# Tuning a minibinder against a YtkA-like protein

The target is a YtkA-like domain-containing protein from Planococcaceae.

Target sequence: MKKFAWLGIPLLLLAACGSEEAESSGTGPQVEEVKVAFNTETQAEPAEEVVLSVTITQGDEAVEDADEVVYEVWQSGDRNNSEMIPAEHTENGVYEAQINFEEEGLYYMQAHTTARSLHVMPKQELTVGDPDPASIISDDSDDAQGMDKMEDHSEH

Starting binder: NSEQELWRLLKSFYNYYKDKKPSKEEREAILQFLDEKRKQGYYVDDLTYMKYKFKKLFEEQDKQ

Predicted starting complex, target first:
């Protein structure tokens, strides 16, 4: 187990960041949440090209200047082998990428979005083909709500 | 909320290493740290994304 320079780096980083107060310089009247909504269908066929697509809005405004949108796609039960696919803005706050699915199955997609100083990461299922429900491997990471060790630490 | 606080901390960590070119050993330690925290089952989404960001950063730095 390595216990050296690694532990010192986080402390220096916190000190180098200075104050949490500086990050709030953009806390003006923009209190509306950033919404990220999937346009992608929930059903596809094997070998069919799927357009991964979200629309990003804040209030009634399309967010055309997101810092980054990256899709994470994985098959149910196999998130450790997820694929990360960067998206590009097309128009009107829509961010797209493309992927093909060779195998039938239940898949998940997550749109990792950084915009307006927020990180918003909605998830959506995608069924490819007509998989036998009994053959679908599920695990707690796919639902994001099935972790036994997920205590209510959201407050600290 | 604690998830947004974690995101800010990780982003600050990332920005620190944009300006400092870590050694190969430091890079491995950073990625191992993210994997170990991710295996604990908290913040899997944030840690997966940050691992991706760090891997991209290190790849870009290797092109210099």
């Amino acid at each position: 187990m390595k216990k050296f320079a690694w532990l010192g780096i986080p402390l220096l980083l916190l000190a180098a960041c200075g104050s949490e107060e500086a990050e709030s310089s953009g806390t003006g009247p923009q209190v509306e949440e950033v919404k990220v909504a999937f346009n992608t269908e929930t059903q596809a066929e094997p070998a069919e090209e799927v357009v991964l697509s979200v629309t990003i809005t804040q209030g009634d405004e399309a967010v055309e200047d997101a810092d980054e949108v990256v899709y994470e796609v994985w098959q149910s039960g196999d998130r450790n082998n997820s694929e990360m696919i960067p998206a590009e803005h097309t128009e009107n706050g829509v961010y797209e990428a493309q992927i093909n699915f060779e195998e039938e199955g239940l898949y998940y997609m997550q749109a990792h979005t950084t915009a307006r100083s927020l990180h918003v990461m909605p998830k959506q299922e995608l069924t490819v083909g007509d998989p036998d429900p009994a053959s679908i491997i599920s695990d707690d990471s796919d639902d994001a709500q099935g972790m036994d060790k997920m205590e209510d630490h959201s407050e600290h | 909320n604690s998830e947004q606080e974690l995101w800010r901390l990780l982003k600050s960590f990332y920005n620190y290493y944009k300006d400092k070119k870590p050694s190969k050993e430091e890079r491995e330690a950073i990625l191992q740290f993210l994997d170990e925290k991710r295996k604990q089952g908290y913040y899997v989404d944030d840690l997966t994304y940050m691992k991706y960001k760090f891997k991209k950063l290190f790849e870009e730095q290797d092109k210099q």

All structures, and all gains, losses or ties in binding, are computed rather than measured.

## Variant 1

What happens on changing the binder's asparagine 1 to leucine, arginine 8 to tyrosine and tyrosine 42 to tryptophan? Only Tyr42, in a loop, has a steady partner, target Met150.

Predicted binding holds level, so the starting design stays. In a shifted pose, Tyr8 hydrogen-bonds to the backbone of target Ser117. Losing the Met150 contact and binder Gln4's bond to target His119 may offset that gain.

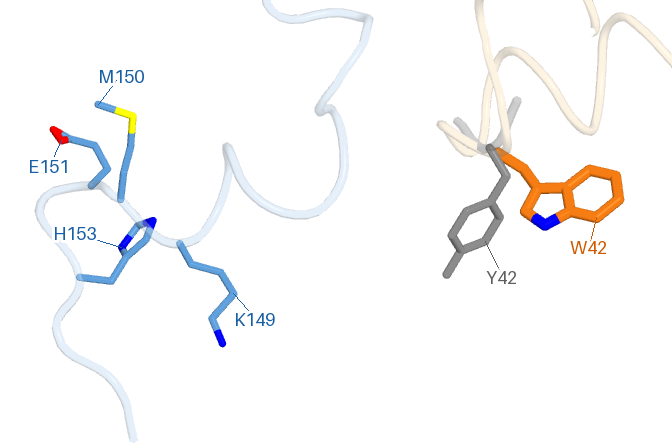
Tyrosine 42 (gray) to tryptophan (orange), near target Lys149 and Met150 (blue). In every panel, a dashed line is a polar contact in that particular model; the discussion ignores those that don't recur across predictions.

## Variant 2

In helix 1, binder Gln4 hydrogen-bonds to the backbone of target His119, and Trp7 rests against that histidine. What about glutamine 4 to serine and tryptophan 7 to leucine, plus isoleucine 30 to lysine at a non-contacting site in helix 2?

The modelled interface deteriorates sharply, and no reliable pose emerges. The smaller side chains may no longer reach His119.

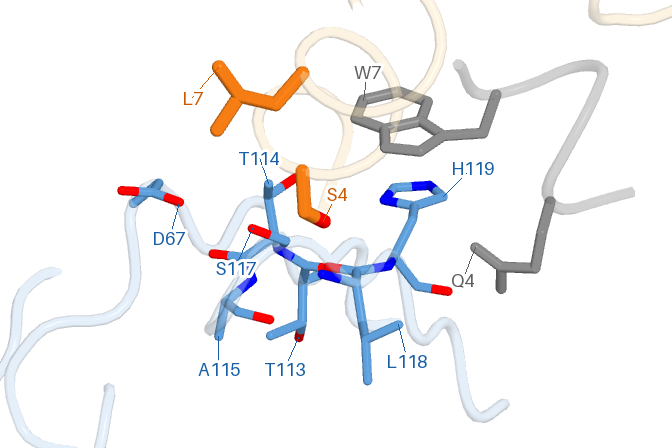
Tryptophan 7 to leucine and glutamine 4 to serine, overlaid on the earlier pose near target His119.

## Variant 3

How does helix 2 take glutamate 26 to tyrosine and phenylalanine 33 to leucine? Glu26 grazes target Trp6, while Phe33 has no steady partner.

The modelled interface is about as good, and neither mutation is kept. The binder shifts, setting Tyr26 against target Leu11 and Leu12 and Leu33 lightly against Leu12, without evident benefit.

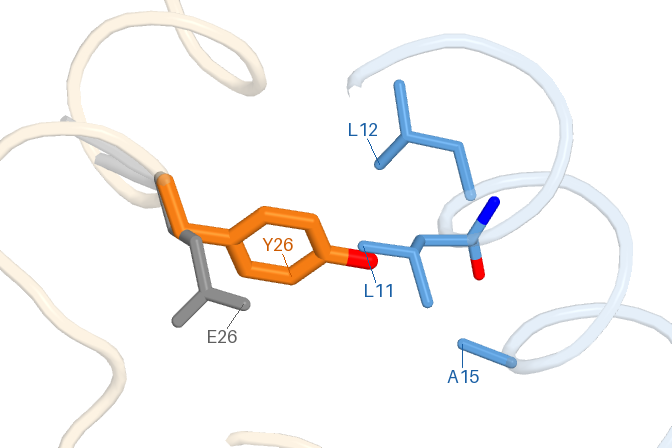
Glutamate 26 to tyrosine near target Leu11 and Leu12, with the old binder overlaid on the new pose.

## Variant 4

Binder Tyr16 in helix 1 brushes target Ile9, and Lys53 in helix 3 forms a salt bridge with target Glu68. What follows from tyrosine 16 to tryptophan and lysine 53 to tyrosine?

The pair is predicted to weaken binding, and the pose becomes uncertain. One likely cause is that tyrosine lacks the positive charge that complements Glu68.

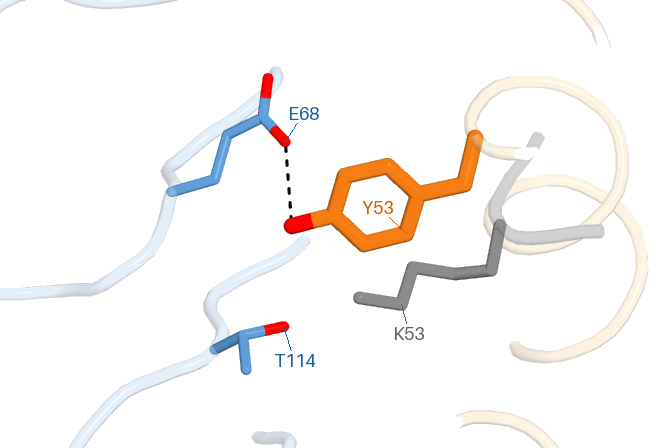
Lysine 53 to tyrosine, near target Glu68 and Thr114.

## Variant 5

What do tryptophan 7 to phenylalanine, phenylalanine 13 to asparagine and threonine 48 to isoleucine do? In helix 1, Trp7 contacts target His119, and Phe13 target Ile9, Pro10 and Leu13. Thr48 in helix 3 skims target Glu72 and Ser82.

The modelled interface improves, making this the best design so far. In a shifted pose, Phe7 meets target Thr114 and His119, Asn13 hydrogen-bonds to the backbones of target Leu11 and Leu12, and Ile48 lies against target Arg79. Binder Asp46 also reaches target Met121. Asparagine's amide may suit the available backbone, though any of these mutations could contribute.

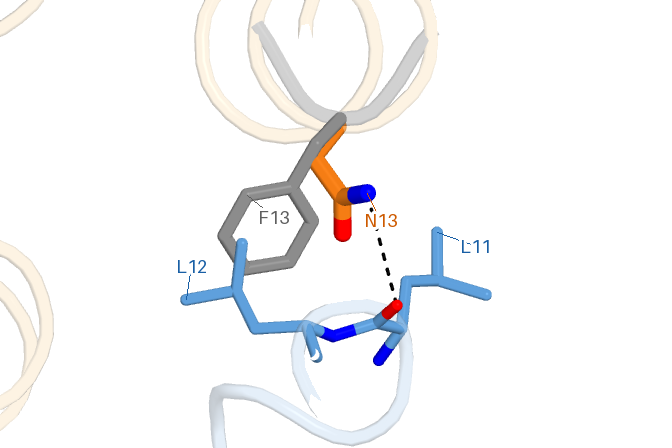
Phenylalanine 13 to asparagine near target Leu11 and Leu12, with the old binder overlaid on the new pose.

## Variant 6

What about isoleucine 30 to valine, tyrosine 42 to isoleucine and lysine 63 to alanine? Only Ile30 now makes steady contact, with target Ile9 and Leu12.

Predicted binding is essentially unchanged, so variant 5 stays. Val30 moves to target Trp6, and binder Asn13 releases target Leu11, suggesting that this region accepts several arrangements.

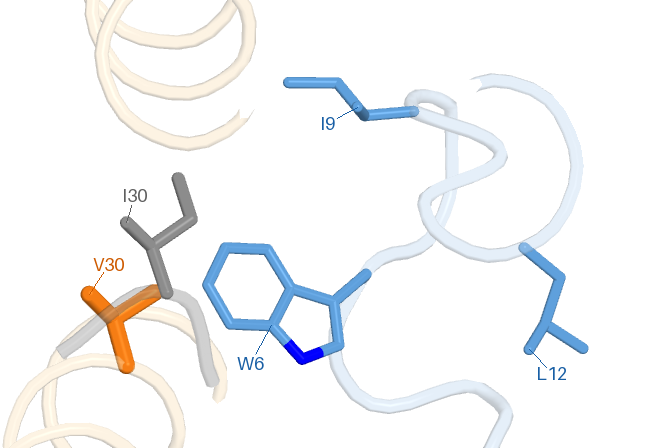
Isoleucine 30 to valine, near target Trp6, Ile9 and Leu12.

## Variant 7

Binder Asn13 holds target Leu11 and Leu12, Glu26 grazes target Gly8 and Ile9, and Lys53 pairs with target Glu68. How do asparagine 13 to phenylalanine, glutamate 26 to leucine and lysine 53 to histidine fare?

They are predicted to weaken binding. Phe13 and Leu26 find no steady partner in the shifted pose, and His53 only hydrogen-bonds to Glu68. Losing the backbone bonds and salt bridge probably outweighs binder Tyr49's new bond to target Thr114.

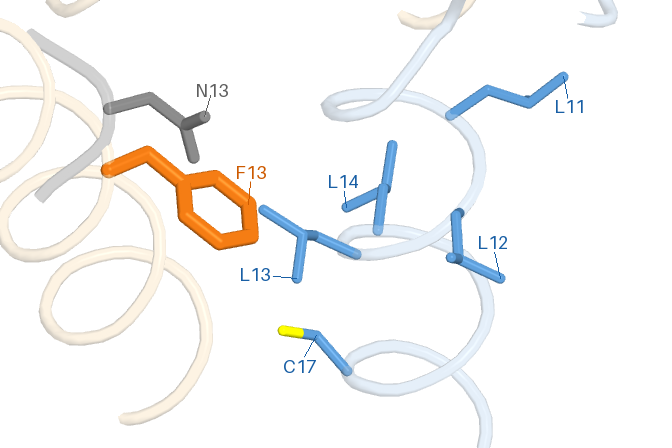
Asparagine 13 to phenylalanine, near target Leu11 and Leu12.

## Variant 8

What comes of glutamine 4 to serine, glycine 41 to asparagine and tyrosine 49 to threonine? Gln4 engages target Leu118 and His119, and loop residue Gly41 brushes target Ala144. Tyr49 in helix 3 hydrogen-bonds to target Glu68 and nestles against Val70, His112 and His119.

Predicted binding weakens greatly, with no dependable pose. Threonine is probably too small to replace the ring, and Ser4 may add to the loss.

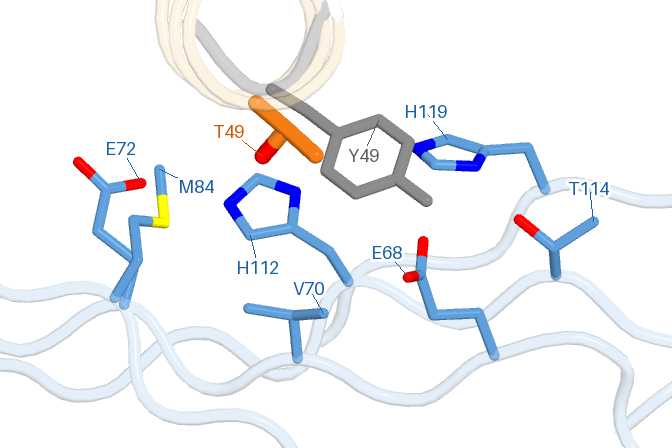
Tyrosine 49 to threonine, overlaid on the earlier pose near target Glu68, Val70 and His112.

## Variant 9

Binder Arg38 in helix 2 hydrogen-bonds to target Asn80. Asp45 in helix 3 forms a salt bridge with target Arg79, hydrogen-bonds to Gln110 and touches Met121. What about arginine 38 to phenylalanine and aspartate 45 to tyrosine?

The modelled interface deteriorates severely, and the binder cannot be reliably placed. Bulky, uncharged rings seem ill suited to these polar partners.

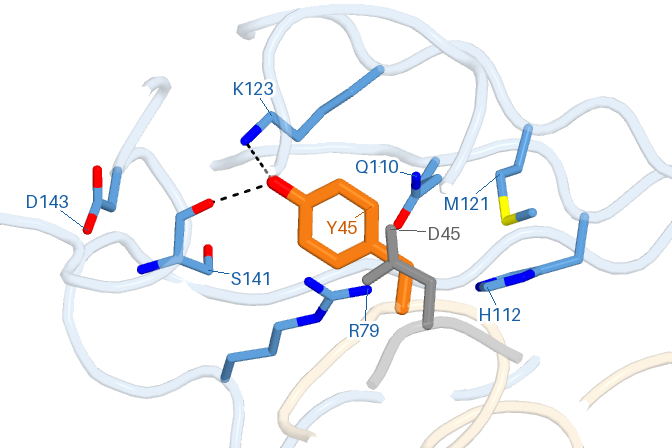
Aspartate 45 to tyrosine, near target Arg79 and Gln110.

## Variant 10

What follows from leucine 9 to aspartate, tyrosine 17 to valine and aspartate 45 to proline? In helix 1, Leu9 touches target Ala15, while Tyr17 bonds to the backbone of target Gly8 and contacts Ile9. Asp45 pairs with target Arg79.

Much weaker binding is predicted, without a trustworthy pose. Proline removes the charge and may distort helix 3, while Asp9 may be unwelcome beside a nonpolar stretch.

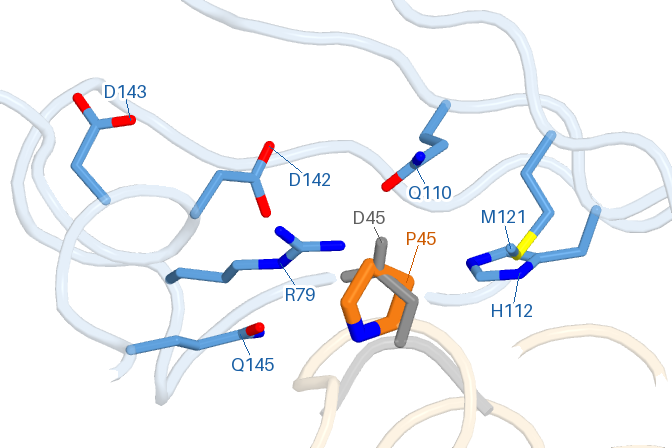
Aspartate 45 to proline, near target Arg79 and Gln110.

## Variant 11

Binder Tyr17 contacts target Gly8 and Ile9, Val44 in helix 3 skims target Arg79 and Asp142, and Asp45 pairs with Arg79. How do tyrosine 17 to glutamine, valine 44 to asparagine and aspartate 45 to leucine fare?

The modelled interface deteriorates markedly, leaving the pose unresolved. Leucine suits helices and roughly matches aspartate's size, so the missing charge is a plausible cause.

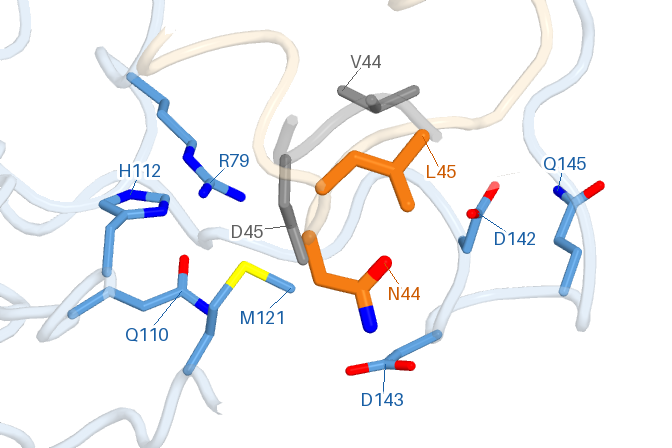
Aspartate 45 to leucine and valine 44 to asparagine, near target Arg79 and Asp142.

## Variant 12

What do glutamate 3 to serine and tyrosine 49 to isoleucine do? Glu3 in helix 1 grazes target Met121, while Tyr49 spans target Glu68, Val70, His112 and His119.

They are predicted to weaken binding greatly, and no clear pose forms. Isoleucine is hydrophobic but lacks the flat ring and hydroxyl this site appears to need.

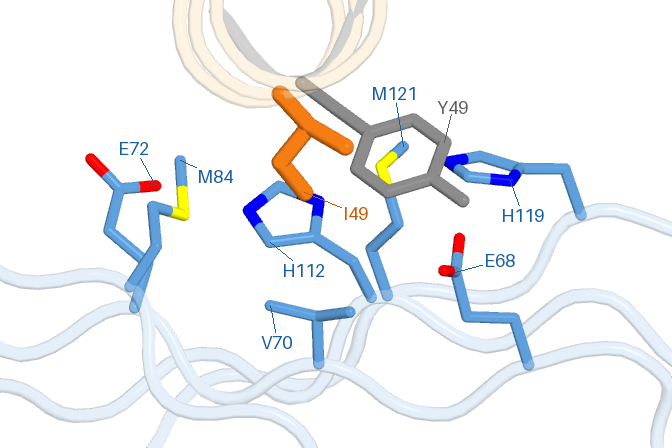
Tyrosine 49 to isoleucine, overlaid on the earlier pose near target Glu68, Val70 and His119.

## Variant 13

Binder Gln4 touches target Leu118 and bonds to the His119 backbone, while Glu26 brushes target Gly8 and Ile9. What about glutamine 4 to tyrosine and glutamate 26 to threonine?

Predicted binding falls steeply, and placement is uncertain. Position 26 tolerates a change in variant 3, so losing glutamine's amide is the likelier cause.

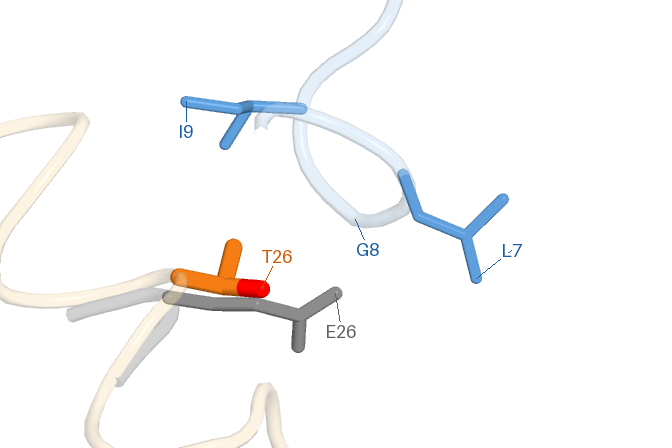
Glutamate 26 to threonine, overlaid on the earlier pose near target Gly8 and Ile9.

## Variant 14

What comes of leucine 9 to tyrosine, aspartate 46 to leucine and lysine 63 to alanine? Leu9 touches target Ala15. In helix 3, Asp46 touches target Met121, and Lys63 has no steady partner.

This set is predicted to strengthen binding and becomes the best design so far. The pose shifts, bringing Tyr9 against target Leu14 and Leu46 against target His119, with Ala63 still free. Better nonpolar packing may outweigh binder Asn13's lost bond to target Leu11.

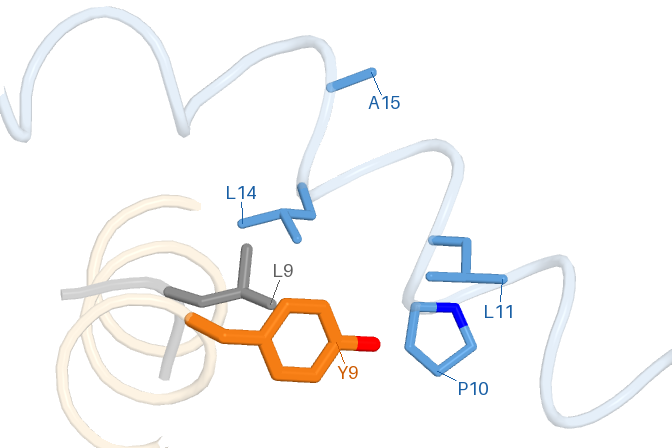
Leucine 9 to tyrosine, near target Leu14 and Ala15.

## Variant 15

How do phenylalanine 33 to tryptophan, isoleucine 48 to valine and lysine 53 to valine fare? Phe33 lacks steady contacts, Ile48 leans on target Arg79, and Lys53 pairs with target Glu68.

The modelled interface deteriorates. Although the binder shifts, Trp33 remains free and Val48 still meets Arg79, which points to the lost salt bridge.

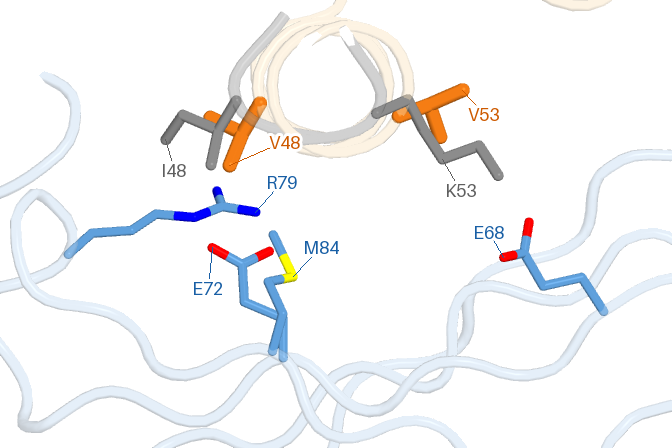
Isoleucine 48 to valine and lysine 53 to valine, near target Arg79 and Glu68.

## Variant 16

Binder Gln4 bonds to target His119, Asp45 to target Arg79 and Gln110, and Tyr52 in helix 3 covers target Val70 and Met84. What follows from glutamine 4 to threonine, aspartate 45 to alanine and tyrosine 52 to alanine?

Binding is predicted to weaken drastically, with no credible pose. Shortening all three side chains probably removes several anchors at once.

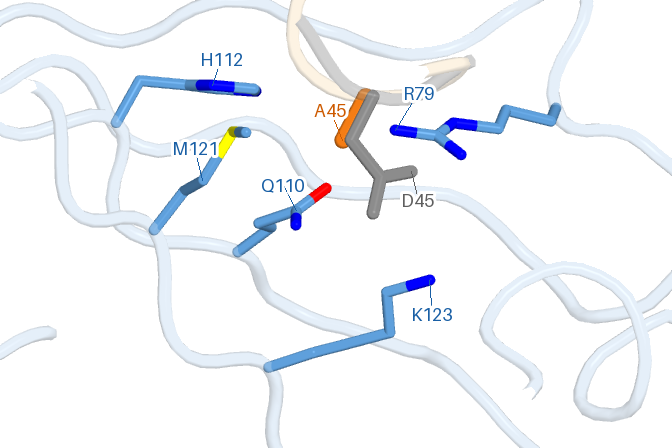
Aspartate 45 to alanine, overlaid on the earlier pose near target Arg79 and Gln110.

## Variant 17

What about glutamate 3 to tryptophan, tyrosine 16 to valine and tyrosine 52 to phenylalanine? Glu3 skims target Met121, Tyr16 has no steady partner, and Tyr52 covers target Val70 and Met84.

The modelled interface deteriorates sharply, and the pose is unreliable. The earlier contacts do not readily explain so large a loss.

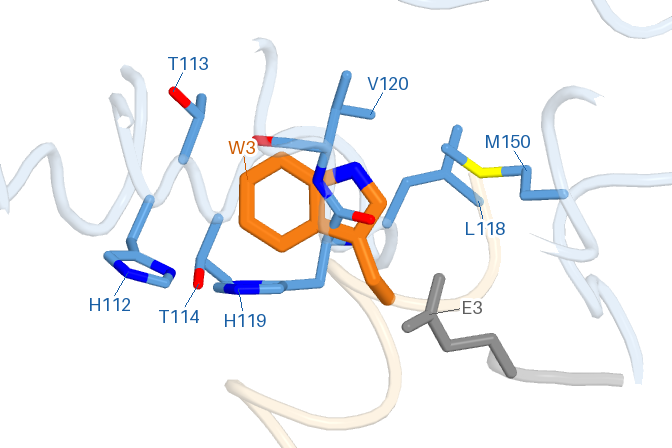
Glutamate 3 to tryptophan, overlaid on the earlier pose near target Leu118 and His119.

## Variant 18

Neither binder Lys20, in a loop, nor Leu47, in helix 3, steadily contacts the target. What do lysine 20 to asparagine and leucine 47 to isoleucine do?

The modelled interface improves, and both mutations are kept. Neither new residue makes steady contact, but the pose shifts: binder Tyr9 gains target Leu12, and binder Arg38 hydrogen-bonds to target Asn80. The effect is presumably indirect, perhaps through how the helices sit.

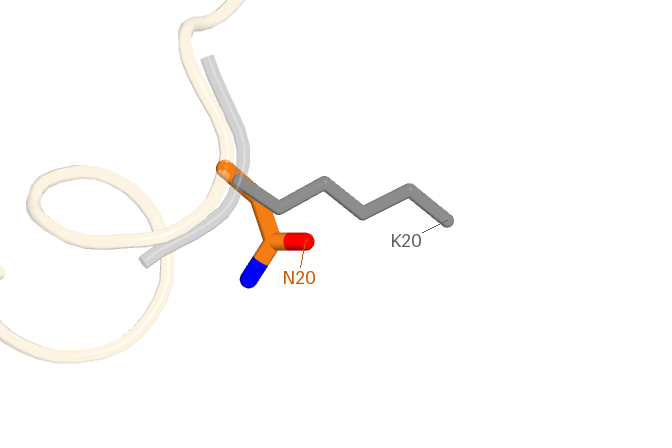
Lysine 20 to asparagine, with no target residue close enough to draw.

## Variant 19

What comes of phenylalanine 7 to tyrosine, arginine 38 to lysine and lysine 53 to glycine? Phe7 contacts target Thr114 and His119, Arg38 bonds to target Asn80, and Lys53 pairs with target Glu68.

Far weaker binding is predicted. In a shifted pose, Tyr7 adds target Leu118, but Lys38 only grazes Asn80, the salt bridge disappears, and binder Tyr52 leaves target Val70. These losses probably dominate, and glycine may also loosen helix 3.

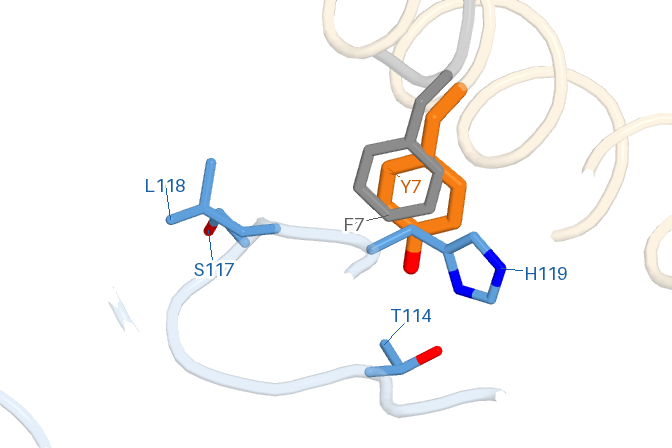
Phenylalanine 7 to tyrosine, near target Thr114, Leu118 and His119.

## The best design and what the target favors

Variant 18, which carries the mutations of variants 5 and 14, is best overall. Its modelled interface is confident and far better than the starting one.

Final binder: NSEQELFRYLKSNYNYYKDNKPSKEEREAILQFLDEKRKQGYYVDLIIYMKYKFKKLFEEQDAQ

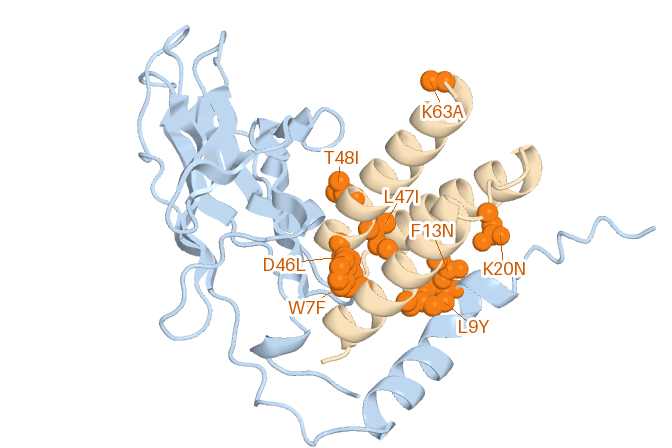
The final complex, with the target pale blue, the binder pale orange and mutated side chains as orange spheres.

No mutation is tested alone, so preferences at single positions are inferences. On binder helix 3, the predictions favor an acidic Asp45 for target Arg79 and Gln110, Tyr49's ring and hydroxyl for target Val70, His112, His119 and Glu68, and a positive Lys53 for Glu68. Binder Leu46, Ile48 and Tyr52 supply nonpolar packing around them.

On helix 1, they favor Gln4's amide and Phe7's ring at target His119, with an aromatic Tyr9 and a hydrogen-bonding Asn13 along the target's leucine-rich stretch, where binder Tyr16 also rests. From helix 2, the long Arg38 reaches target Asn80.

Every variant replacing binder Gln4, Asp45, Tyr49, Tyr52 or Lys53 is predicted to weaken binding, so the models argue against shortening these side chains or removing their charges and polar groups.